The target is the quinol monooxygenase YgiN from Paracidovorax valerianellae.

Target sequence: MPLPMTMTAAHVLISFTARPEAATTFQALMAQVRHDLPAVPGCRSVRVFTQHDDPCKVTLLETWASVAAHQAHIAQVVSSGAWDALAAHLSEAPESRYLNEMAD

Starting nanobody, numbered sequentially along the chain: QVQLVESGGGLVQTGGSLRLSCAASGRTSDISAIGWFRQAPGKEREFVSSIYWSSGIAFYANSVKGRFTISRDNAKNTVYLQMNSLKAEDTAVYYCAALLLEPITLNRASNYEYWGQGTQVTVSS

Here is the predicted structure of the unmutated complex.
Amino acid sequence: MPLPMTMTAAHVLISFTARPEAATTFQALMAQVRHDLPAVPGCRSVRVFTQHDDPCKVTLLETWASVAAHQAHIAQVVSSGAWDALAAHLSEAPESRYLNEMAD
Amino acid sequence: QVQLVESGGGLVQTGGSLRLSCAASGRTSDISAIGWFRQAPGKEREFVSSIYWSSGIAFYANSVKGRFTISRDNAKNTVYLQMNSLKAEDTAVYYCAALLLEPITLNRASNYEYWGQGTQVTVSS
């Protein structure tokens, strides 16, 4: 039996800044993402946050089975055209970071 | 394989303008975005601007918003950076770079796979 290719869970912090005139529409899009993402293969969880004092800012904290699973999802989002549709709402380049959870 | 060639750098007075070009060749169908980065002596390389290859949606660092404009010429596979109202702080080597496949974190240089050789921009008082 091959050694399990242990795929360390990937925690991803993703930040978006919508154009002011698109903020309400973008939050609705992000609510749909929150609803749909858990069904994507390899997605373990998603939490979506709006910034208290800025309705243009949305942050996601996602956990995936692996970096590879997350990257496969991003490739599907790009190939479907959904990424371009999402990016049209933005006033700043989106940012993401893979994070390691600190142990107790 | 993507090759990137910058041009248009030079010496300019404060308040002047320059237009940089980034000509892309090779397997350009894989490009998600072109970014411009700059590095001044003694400083880390910093994000300037980026543009999505297919949609033309563009983003800018706060330090250049309103002064710099990035654009793409569909016929020439070339991205331009129009730099107006130049300041001494804009003095740097400017690099264009290609981000393949992954369309996020356009402001992080480590995400860009292919880089040009750089072109010097010097803004004198």
């Amino acid at each position: 039996m091959p050694l399990p290719m242990t795929m360390t869970a990937a925690h991803v912090l993703i930040s978006f800044t919508a154009r002011p005139e698109a903020a309400t529409t973008f939050q609705a899009l992000m609510a749909q993402v929150r609803h749909d993402l858990p069904a994507v293969p390899g997605c373990r969880s998603v939490r979506v946050f709006t910034q208290h004092d800025d309705p243009c800012k949305v942050t996601l904290l996602e956990t995936w089975a692996s970096v590879a699973a997350h990257q496969a999802h991003i490739a599907q989002v790009v190939s479907s055209g959904a990424w371009d549709a999402l990016a049209a709402h933005l006033s700043e380049a989106p940012e993401s970071r893979y994070l390691n959870e600190m142990a107790d | 394989q993507v090759q990137l060639v910058e041009s248009g750098g030079g010496l300019v007075q404060t308040g002047g303008s320059l237009r940089l070009s980034c000509a892309a060749s090779g397997r350009t169908s894989d490009i998600s975005a072109i970014g411009w980065f700059r590095q001044a002596p003694g400083k880390e390389r910093e994000f300037v601007s980026s543009i999505y290859w297919s949609s033309g949606i563009a983003f800018y660092a706060n330090s250049v918003k309103g002064r710099f404009t990035i654009s793409r010429d569909n016929a020439k596979n070339t991205v331009y950076l129009q730099m107006n109202s130049l300041k001494a702080e804009d003095t740097a080597v400017y690099y264009c770079a290609a981000l393949l496949l992954e369309p996020i974190t356009l402001n992080r240089a480590s995400n860009y796979e292919y880089w040009g050789q750089g072109t010097q921009v010097t803004v004198s008082s």

All structures and outcomes here come from computer prediction, and none has been measured in an experiment.

## Variant 1: position 52

What does Y52F do in the nanobody's CDR2?

Prediction: It scores below the starting design, which remains the template. Y52 rests against the target's helix residue W83 and hydrogen-bonds to it. Phenylalanine keeps the ring but lacks the hydroxyl, and the variant cannot be placed reliably on the target. That suggests the hydrogen bond matters as well as the ring.

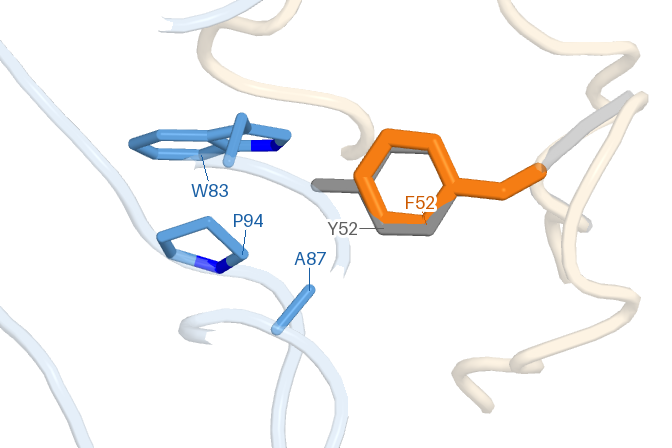
Y52F overlaid on the template's pose near W83, A87 and P94, with the old side chain gray, the new one orange and target residues blue. Here and below, any dashes link polar atoms that lie close in one sampled model; the text counts only contacts that most of the models share.

## Variant 2: positions 101, 103 and 105

How does CDR3 take L101Y+P103Y+T105L?

Prediction: The variant scores below the template, with an uncertain binding mode. L101 has no stable contact, P103 lies against the target's I74, V78 and W83, and T105 hydrogen-bonds to the backbone and side chain of target S96. Leucine's side chain cannot make such bonds, a plausible cost, though all three mutations remain suspects.

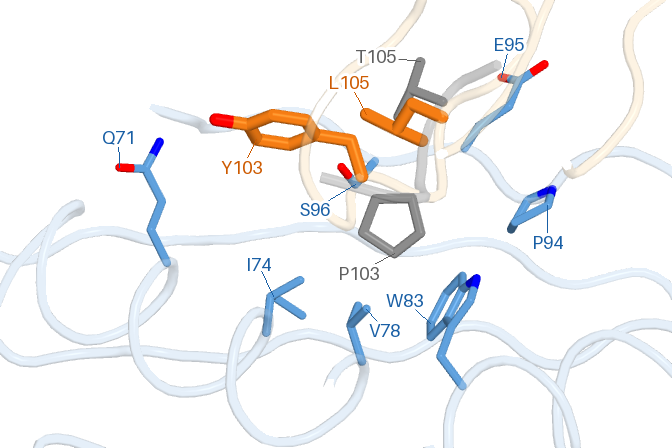
T105L and P103Y overlaid on the template's pose, near target I74, V78, W83 and S96.

## Variant 3: positions 54, 59 and 104

What comes of S54Y+F59Y+I104R?

Prediction: This combination scores below the template and yields no dependable complex. S54 only grazes target D84, F59 covers the target loop from L90 to P94, and I104 meets target W83, P94 and S96. Arginine may bring a charge into largely nonpolar surroundings, but its effect cannot be separated from those of the tyrosines.

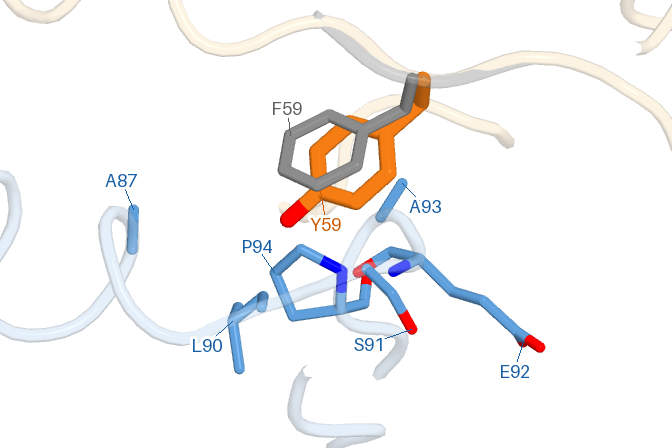
F59Y overlaid on the template's pose, beside target A87 and L90 through P94.

## Variant 4: positions 52, 103 and 105

How does Y52L+P103F+T105L compare?

Prediction: It scores below the template. The leucines remove side chains that hydrogen-bond to target W83 and S96, while phenylalanine replaces the compact proline against the target helices. The resulting pose is unreliable, so whether any new nonpolar contact forms is unknown.

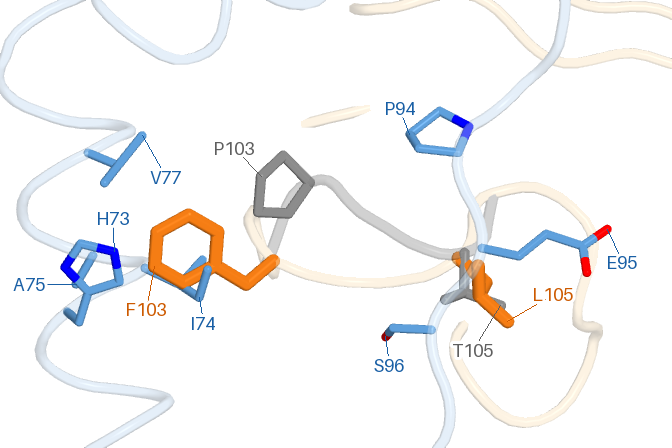
P103F and T105L overlaid on the template's pose, near target I74, V77, P94 and S96.

## Variant 5: positions 54, 59 and 103

What is the effect of S54K+F59W+P103F?

Prediction: The trio scores below the template, with no clear placement. Lysine could in principle pair with the target's acidic D84, which S54 just brushes. However, the larger rings at binder positions 59 and 103 may disturb existing packing on the target's loop and helices.

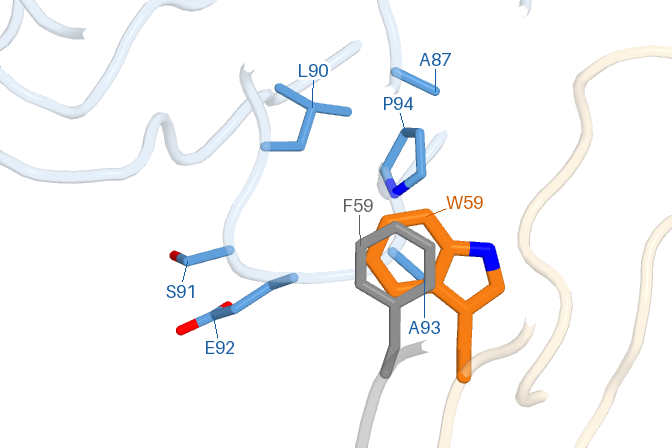
F59W beside target A87 and L90 through P94.

## Variant 6: positions 59 and 108

Where does F59A+R108L land?

Prediction: It scores below the template, and its position on the target is doubtful. Alanine removes the ring spanning target L90 to P94. Leucine ends the close approach between R108 and the target's like-charged R97, but cannot replace arginine's hydrogen bond to the target S96 backbone. The losses presumably outweigh any relief from repulsion.

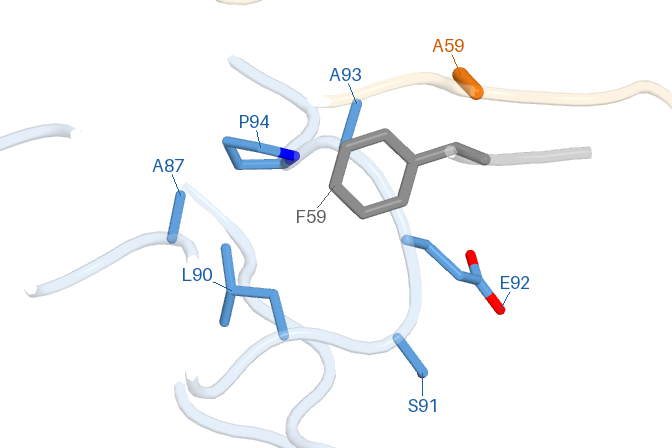
F59A next to target A87 and L90 through P94.

## Variant 7: positions 52 and 107

What happens with Y52W+N107K?

Prediction: The pair scores below the template and finds no convincing pose. Tryptophan is bulkier than Y52 and puts its polar group elsewhere, so it may not reproduce the hydrogen bond to target W83. N107 only skims target E95, and there is no evidence that lysine forms a salt bridge there.

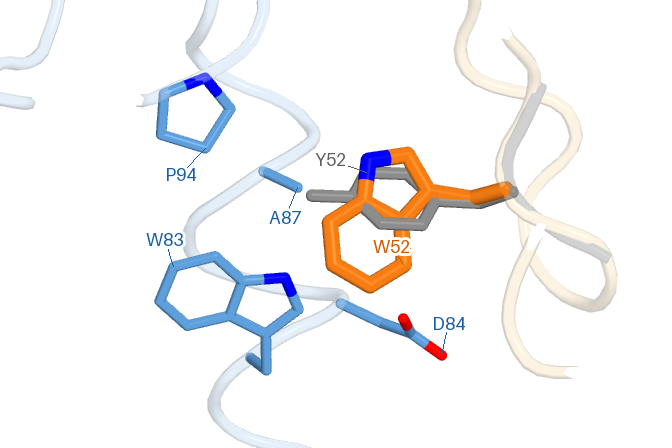
Y52W overlaid on the template's pose, near target W83, D84, A87 and P94.

## Variant 8: positions 104 and 106

What does I104T+L106I do to CDR3?

Prediction: It scores above the template and takes its place. I104 lay against target W83, P94 and S96; T104 keeps W83, reaches I74 and hydrogen-bonds to S96. Threonine's methyl and hydroxyl seem suited to this boundary between nonpolar and polar surface. I106 settles against target A93, which L106 only grazed, and the binder's N107 now meets A93 too. Either mutation could account for the gain.

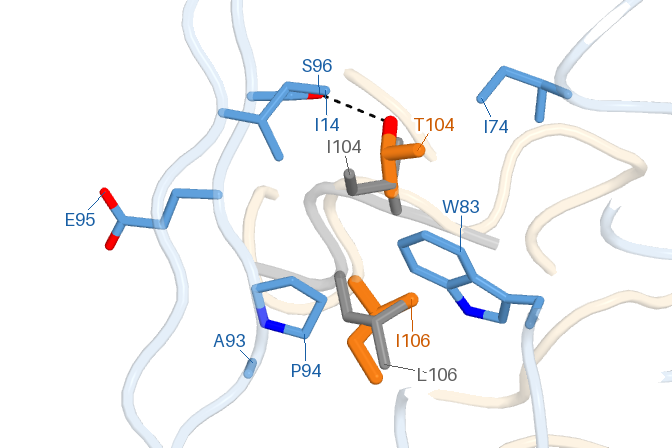
I104T and L106I among target I74, W83, A93, P94 and S96.

## Variant 9: positions 52, 57 and 105

How does the new template respond to Y52F+I57T+T105L?

Prediction: The variant scores far below it, without a trustworthy pose. Side chains that hydrogen-bond to target W83 and S96 are lost together, and a smaller, more polar threonine replaces I57 against target A87 and A88. Y52F was already unfavorable alone in the starting design, so it probably contributes.

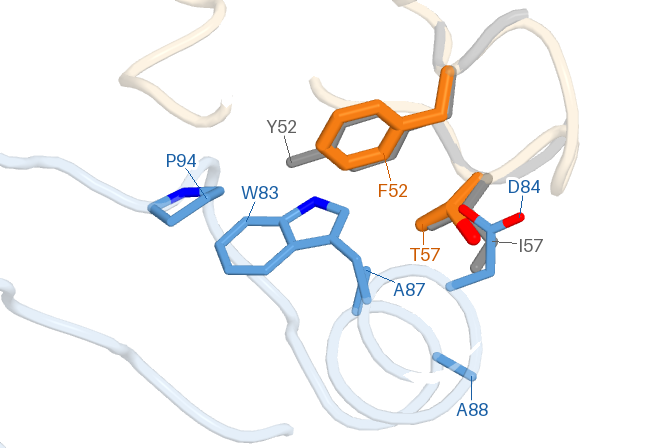
Y52F and I57T overlaid on the template's pose, near target W83, A87 and A88.

## Variant 10: positions 101, 103 and 107

What follows from L101D+P103L+N107D?

Prediction: These mutations score far below the template and leave the complex ill-defined. Aspartates replace L101, at the fringe of target I74, and N107, against target A93. Negative charge may fit poorly beside those nonpolar residues and the nearby acidic E95. Losing P103 could also change how CDR3 meets the target helices.

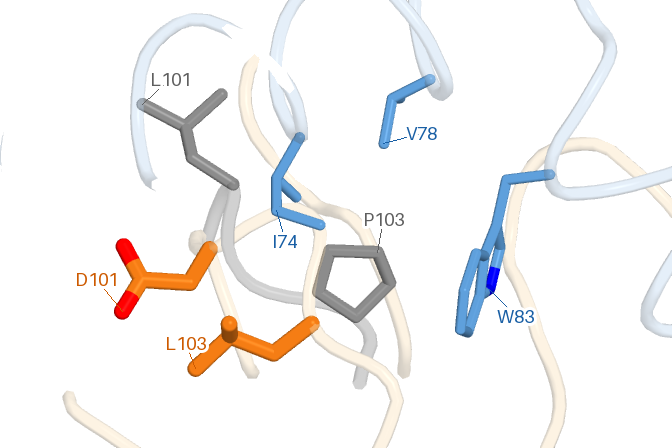
P103L and L101D overlaid on the template's pose, near target I74, V78 and W83.

## Variant 11: position 105

What does T105N do on its own?

Prediction: It scores far above the template and is carried forward. T105 hydrogen-bonded to both the backbone and side chain of target S96. N105 keeps a bond to that backbone, lies against target E95 and S96, and adds a backbone-to-backbone bond with target P94. Asparagine appears to seat CDR3 better along this strand.

Its neighbors shift too. The binder's T104 gains contact with P94 and S96, and R108 trades its S96 bond for a salt bridge to E95. The binder's F59 and N107 lose contact with P94 and A93, respectively.

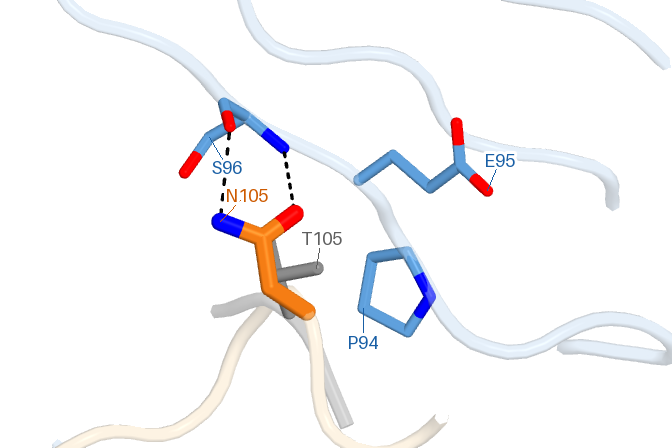
T105N alongside target P94, E95 and S96.

## Variant 12: positions 101, 103 and 108

How does L101Y+P103Y+R108Q fare?

Prediction: It scores far below the template, with no reliable placement. Tyrosines replace L101, which just brushes target I74, and P103, which touches target I74, V78 and W83. Glutamine gives up R108's salt bridge to target E95, but also its like-charge encounter with R97. This variant cannot show which change is responsible.

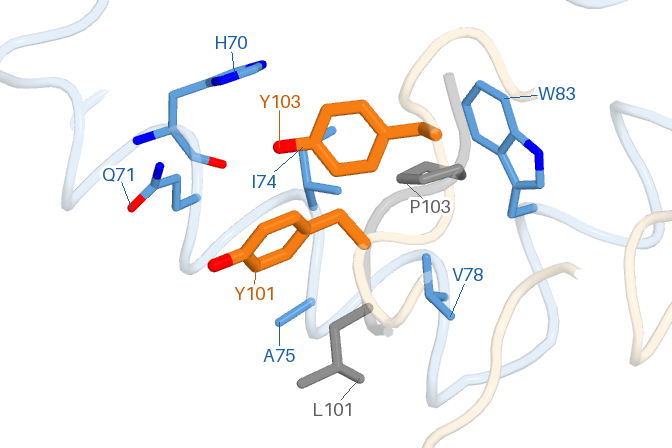
P103Y and L101Y overlaid on the template's pose, near target Q71, I74, V78 and W83.

## Variant 13: positions 52, 55 and 108

What is the result of Y52L+S55H+R108E?

Prediction: The result scores far below the template, and the pose is uncertain. Leucine cannot supply Y52's hydrogen bond to target W83, and histidine adds bulk where S55 meets target D84. Glutamate at 108 could turn the attraction to target E95 into repulsion. Any of these might contribute.

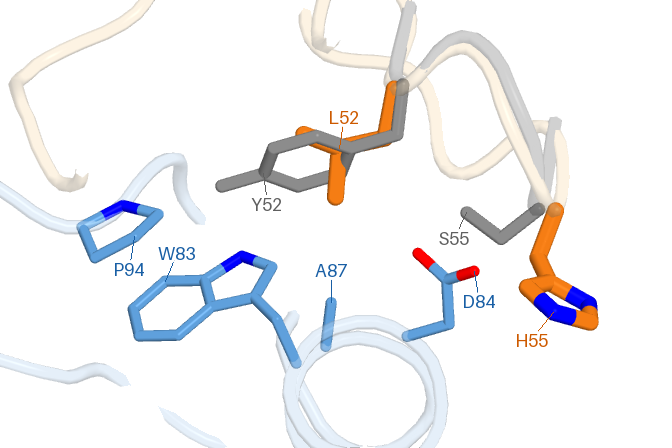
S55H and Y52L overlaid on the template's pose, near target W83, D84 and A87.

## Variant 14: positions 101 and 103

What about L101Y+P103Y, with R108 left in place?

Prediction: This also scores far below the template, with no well-defined complex. The two tyrosines are therefore enough for a large drop here. Since L101 hardly engages the target, suspicion leans toward replacing P103, which touches the helices and constrains the CDR3 backbone.

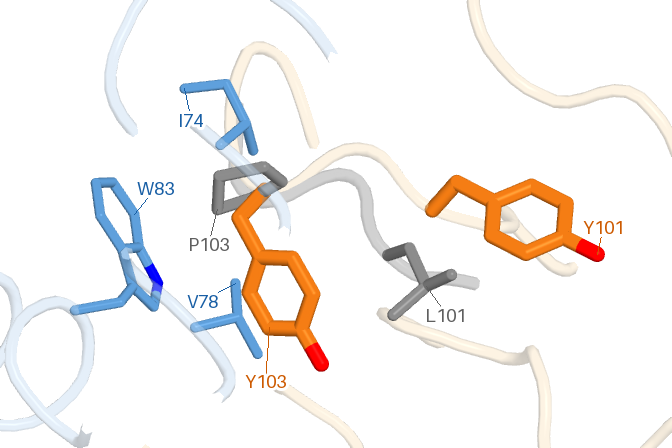
P103Y and L101Y near target I74, V78 and W83.

## Variant 15: positions 103 and 108

And P103Y+R108Q, with L101 left in place?

Prediction: Again the variant scores far below the template and cannot be positioned with confidence. P103Y is shared by variants 12, 14 and 15, suggesting that within this version of CDR3, tyrosine is a poor substitute for proline against target I74, V78 and W83. It has not been tested alone, however.

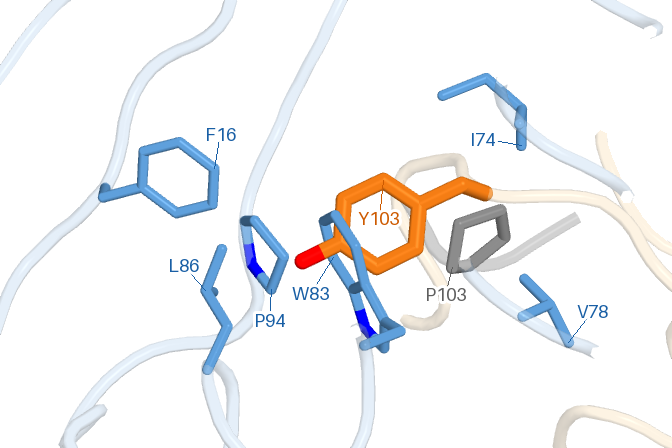
P103Y overlaid on the template's pose, among target F16, I74, V78 and W83.

## Variant 16: positions 101, 108 and 113

How does L101Y+R108Q+E113D compare?

Prediction: It scores above the template and becomes the new one. Neither Y101 nor the residue at 113, before or after, holds a stable target contact. Q108 only grazes target E95, losing the salt bridge but also the like-charge pairing with R97. Meanwhile the binder's N107 hydrogen-bonds to E95 and regains A93, and F59 regains P94.

The benefit may be indirect and cannot be assigned to one mutation. Tolerance of L101Y and R108Q here strengthens the case that P103Y drove the preceding drops.

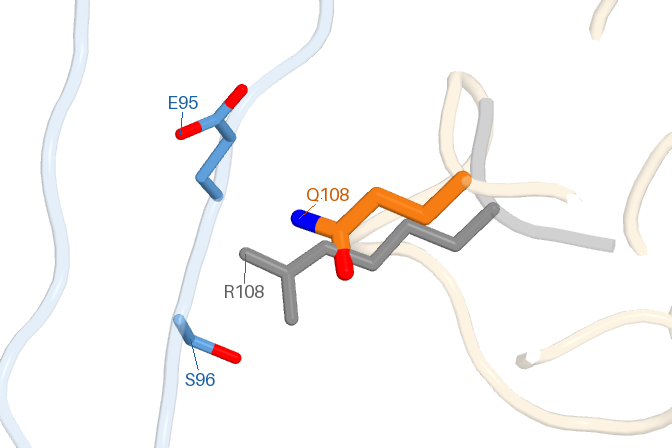
R108Q near target E95 and S96.

## Variant 17: positions 52, 59 and 106

What does Y52E+F59V+I106L bring?

Prediction: The variant scores far below the template and lacks a credible pose. Both CDR2 aromatic contacts go at once: glutamate replaces the ring against target W83 and A87, and valine is probably too short to cover target L90 to P94. Position 106 also reverts to leucine, which earlier only skimmed target A93.

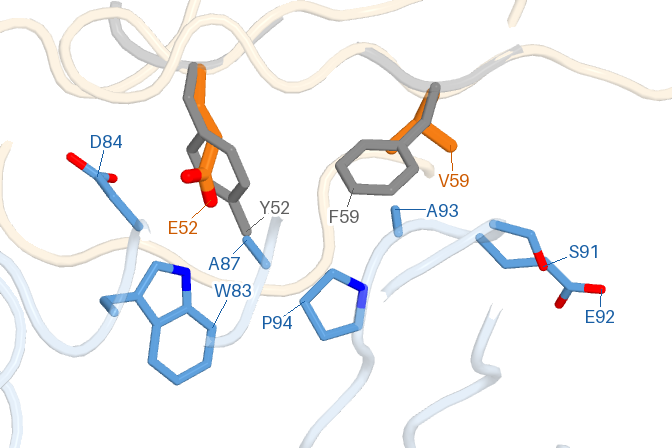
F59V and Y52E overlaid on the template's pose, near target W83, A87 and S91 through P94.

## Variant 18: positions 103, 104 and 111

What happens with P103Y+T104Y+N111G?

Prediction: This variant scores above the template and replaces it. Y103 keeps proline's contacts with target V78 and W83 but loses I74. Y104 gives up threonine's hydrogen bond to target S96, still touches W83, P94 and S96, and now reaches I14, F16, I74 and E95. Position 111 has no lasting contact either way.

The large ring at 104 appears to fill a mostly hydrophobic recess between the target's helices and strands, though no variant isolates its effect. P103Y is tolerated here, so its effect seems to depend on the surrounding sequence.

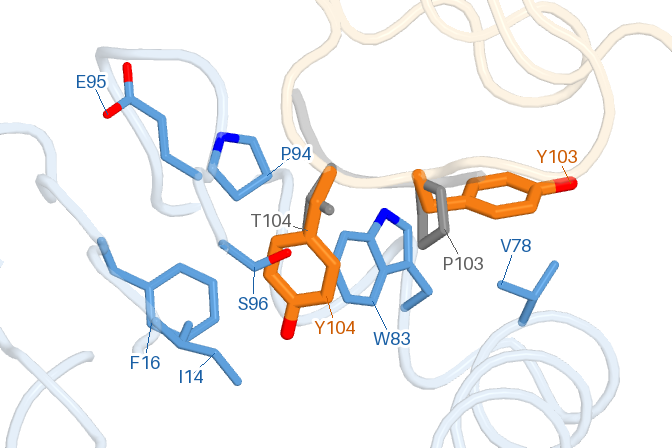
T104Y and P103Y among target I14, F16, V78, W83, P94 and S96.

## Variant 19: positions 55, 57 and 105

Where does S55Y+I57L+N105Y land?

Prediction: It scores far below the template, which stays, and the binding mode is unresolved. S55 and I57 sit against target D84, with I57 also covering A87 and A88, so bulkier or differently branched side chains may fit poorly. Tyrosine at 105 may also disrupt the hydrogen bonds to the target's P94 and S96 backbone.

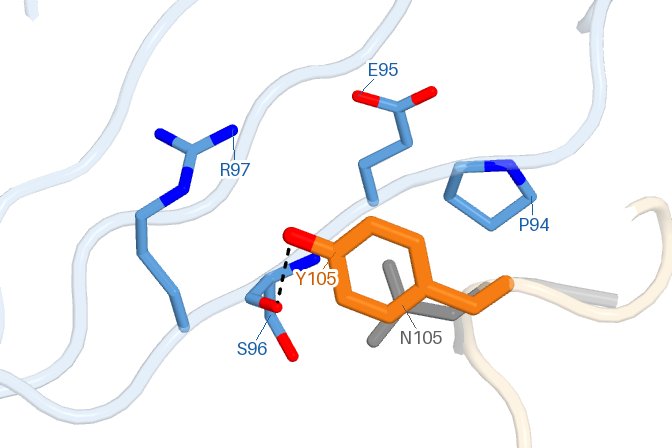
N105Y beside target P94, E95, S96 and R97.

## What does this target want from a binder?

The best design is variant 18, which scores far above the start and has a confidently predicted interface. It carries L101Y+P103Y+I104Y+T105N+L106I+R108Q+N111G+E113D.

Final sequence: QVQLVESGGGLVQTGGSLRLSCAASGRTSDISAIGWFRQAPGKEREFVSSIYWSSGIAFYANSVKGRFTISRDNAKNTVYLQMNSLKAEDTAVYYCAALLYEYYNINQASGYDYWGQGTQVTVSS

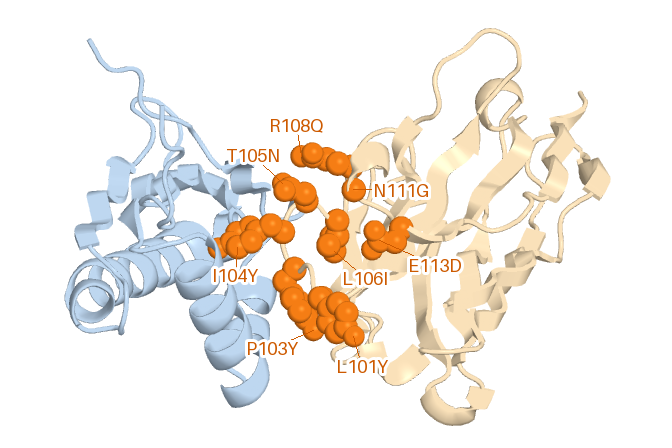
The final complex, with the target pale blue, the binder pale orange and side chains that differ from the start as orange spheres.

The predictions favor keeping CDR2 intact: Y52 to pack against and hydrogen-bond with target W83, small S55 beside D84, nonpolar I57 over A87 and A88, and F59 across L90 to P94. Only position 52 was tested alone.

In CDR3, they favor asparagine at 105 along the target's P94 to S96 backbone, the clearest single gain. Tyrosines at 103 and 104 are favored as a pair, introduced with G111, covering target V78 and W83 and reaching I14 and F16. Neutral, polar N107 bonds to target E95, while a salt bridge from 108 appears dispensable.

The predictions argue against removing Y52's hydroxyl or installing Y103 without the accompanying changes. Variants that replaced F59, put leucine or tyrosine at 105, or added charge at the interface also scored below their templates, although always alongside other mutations.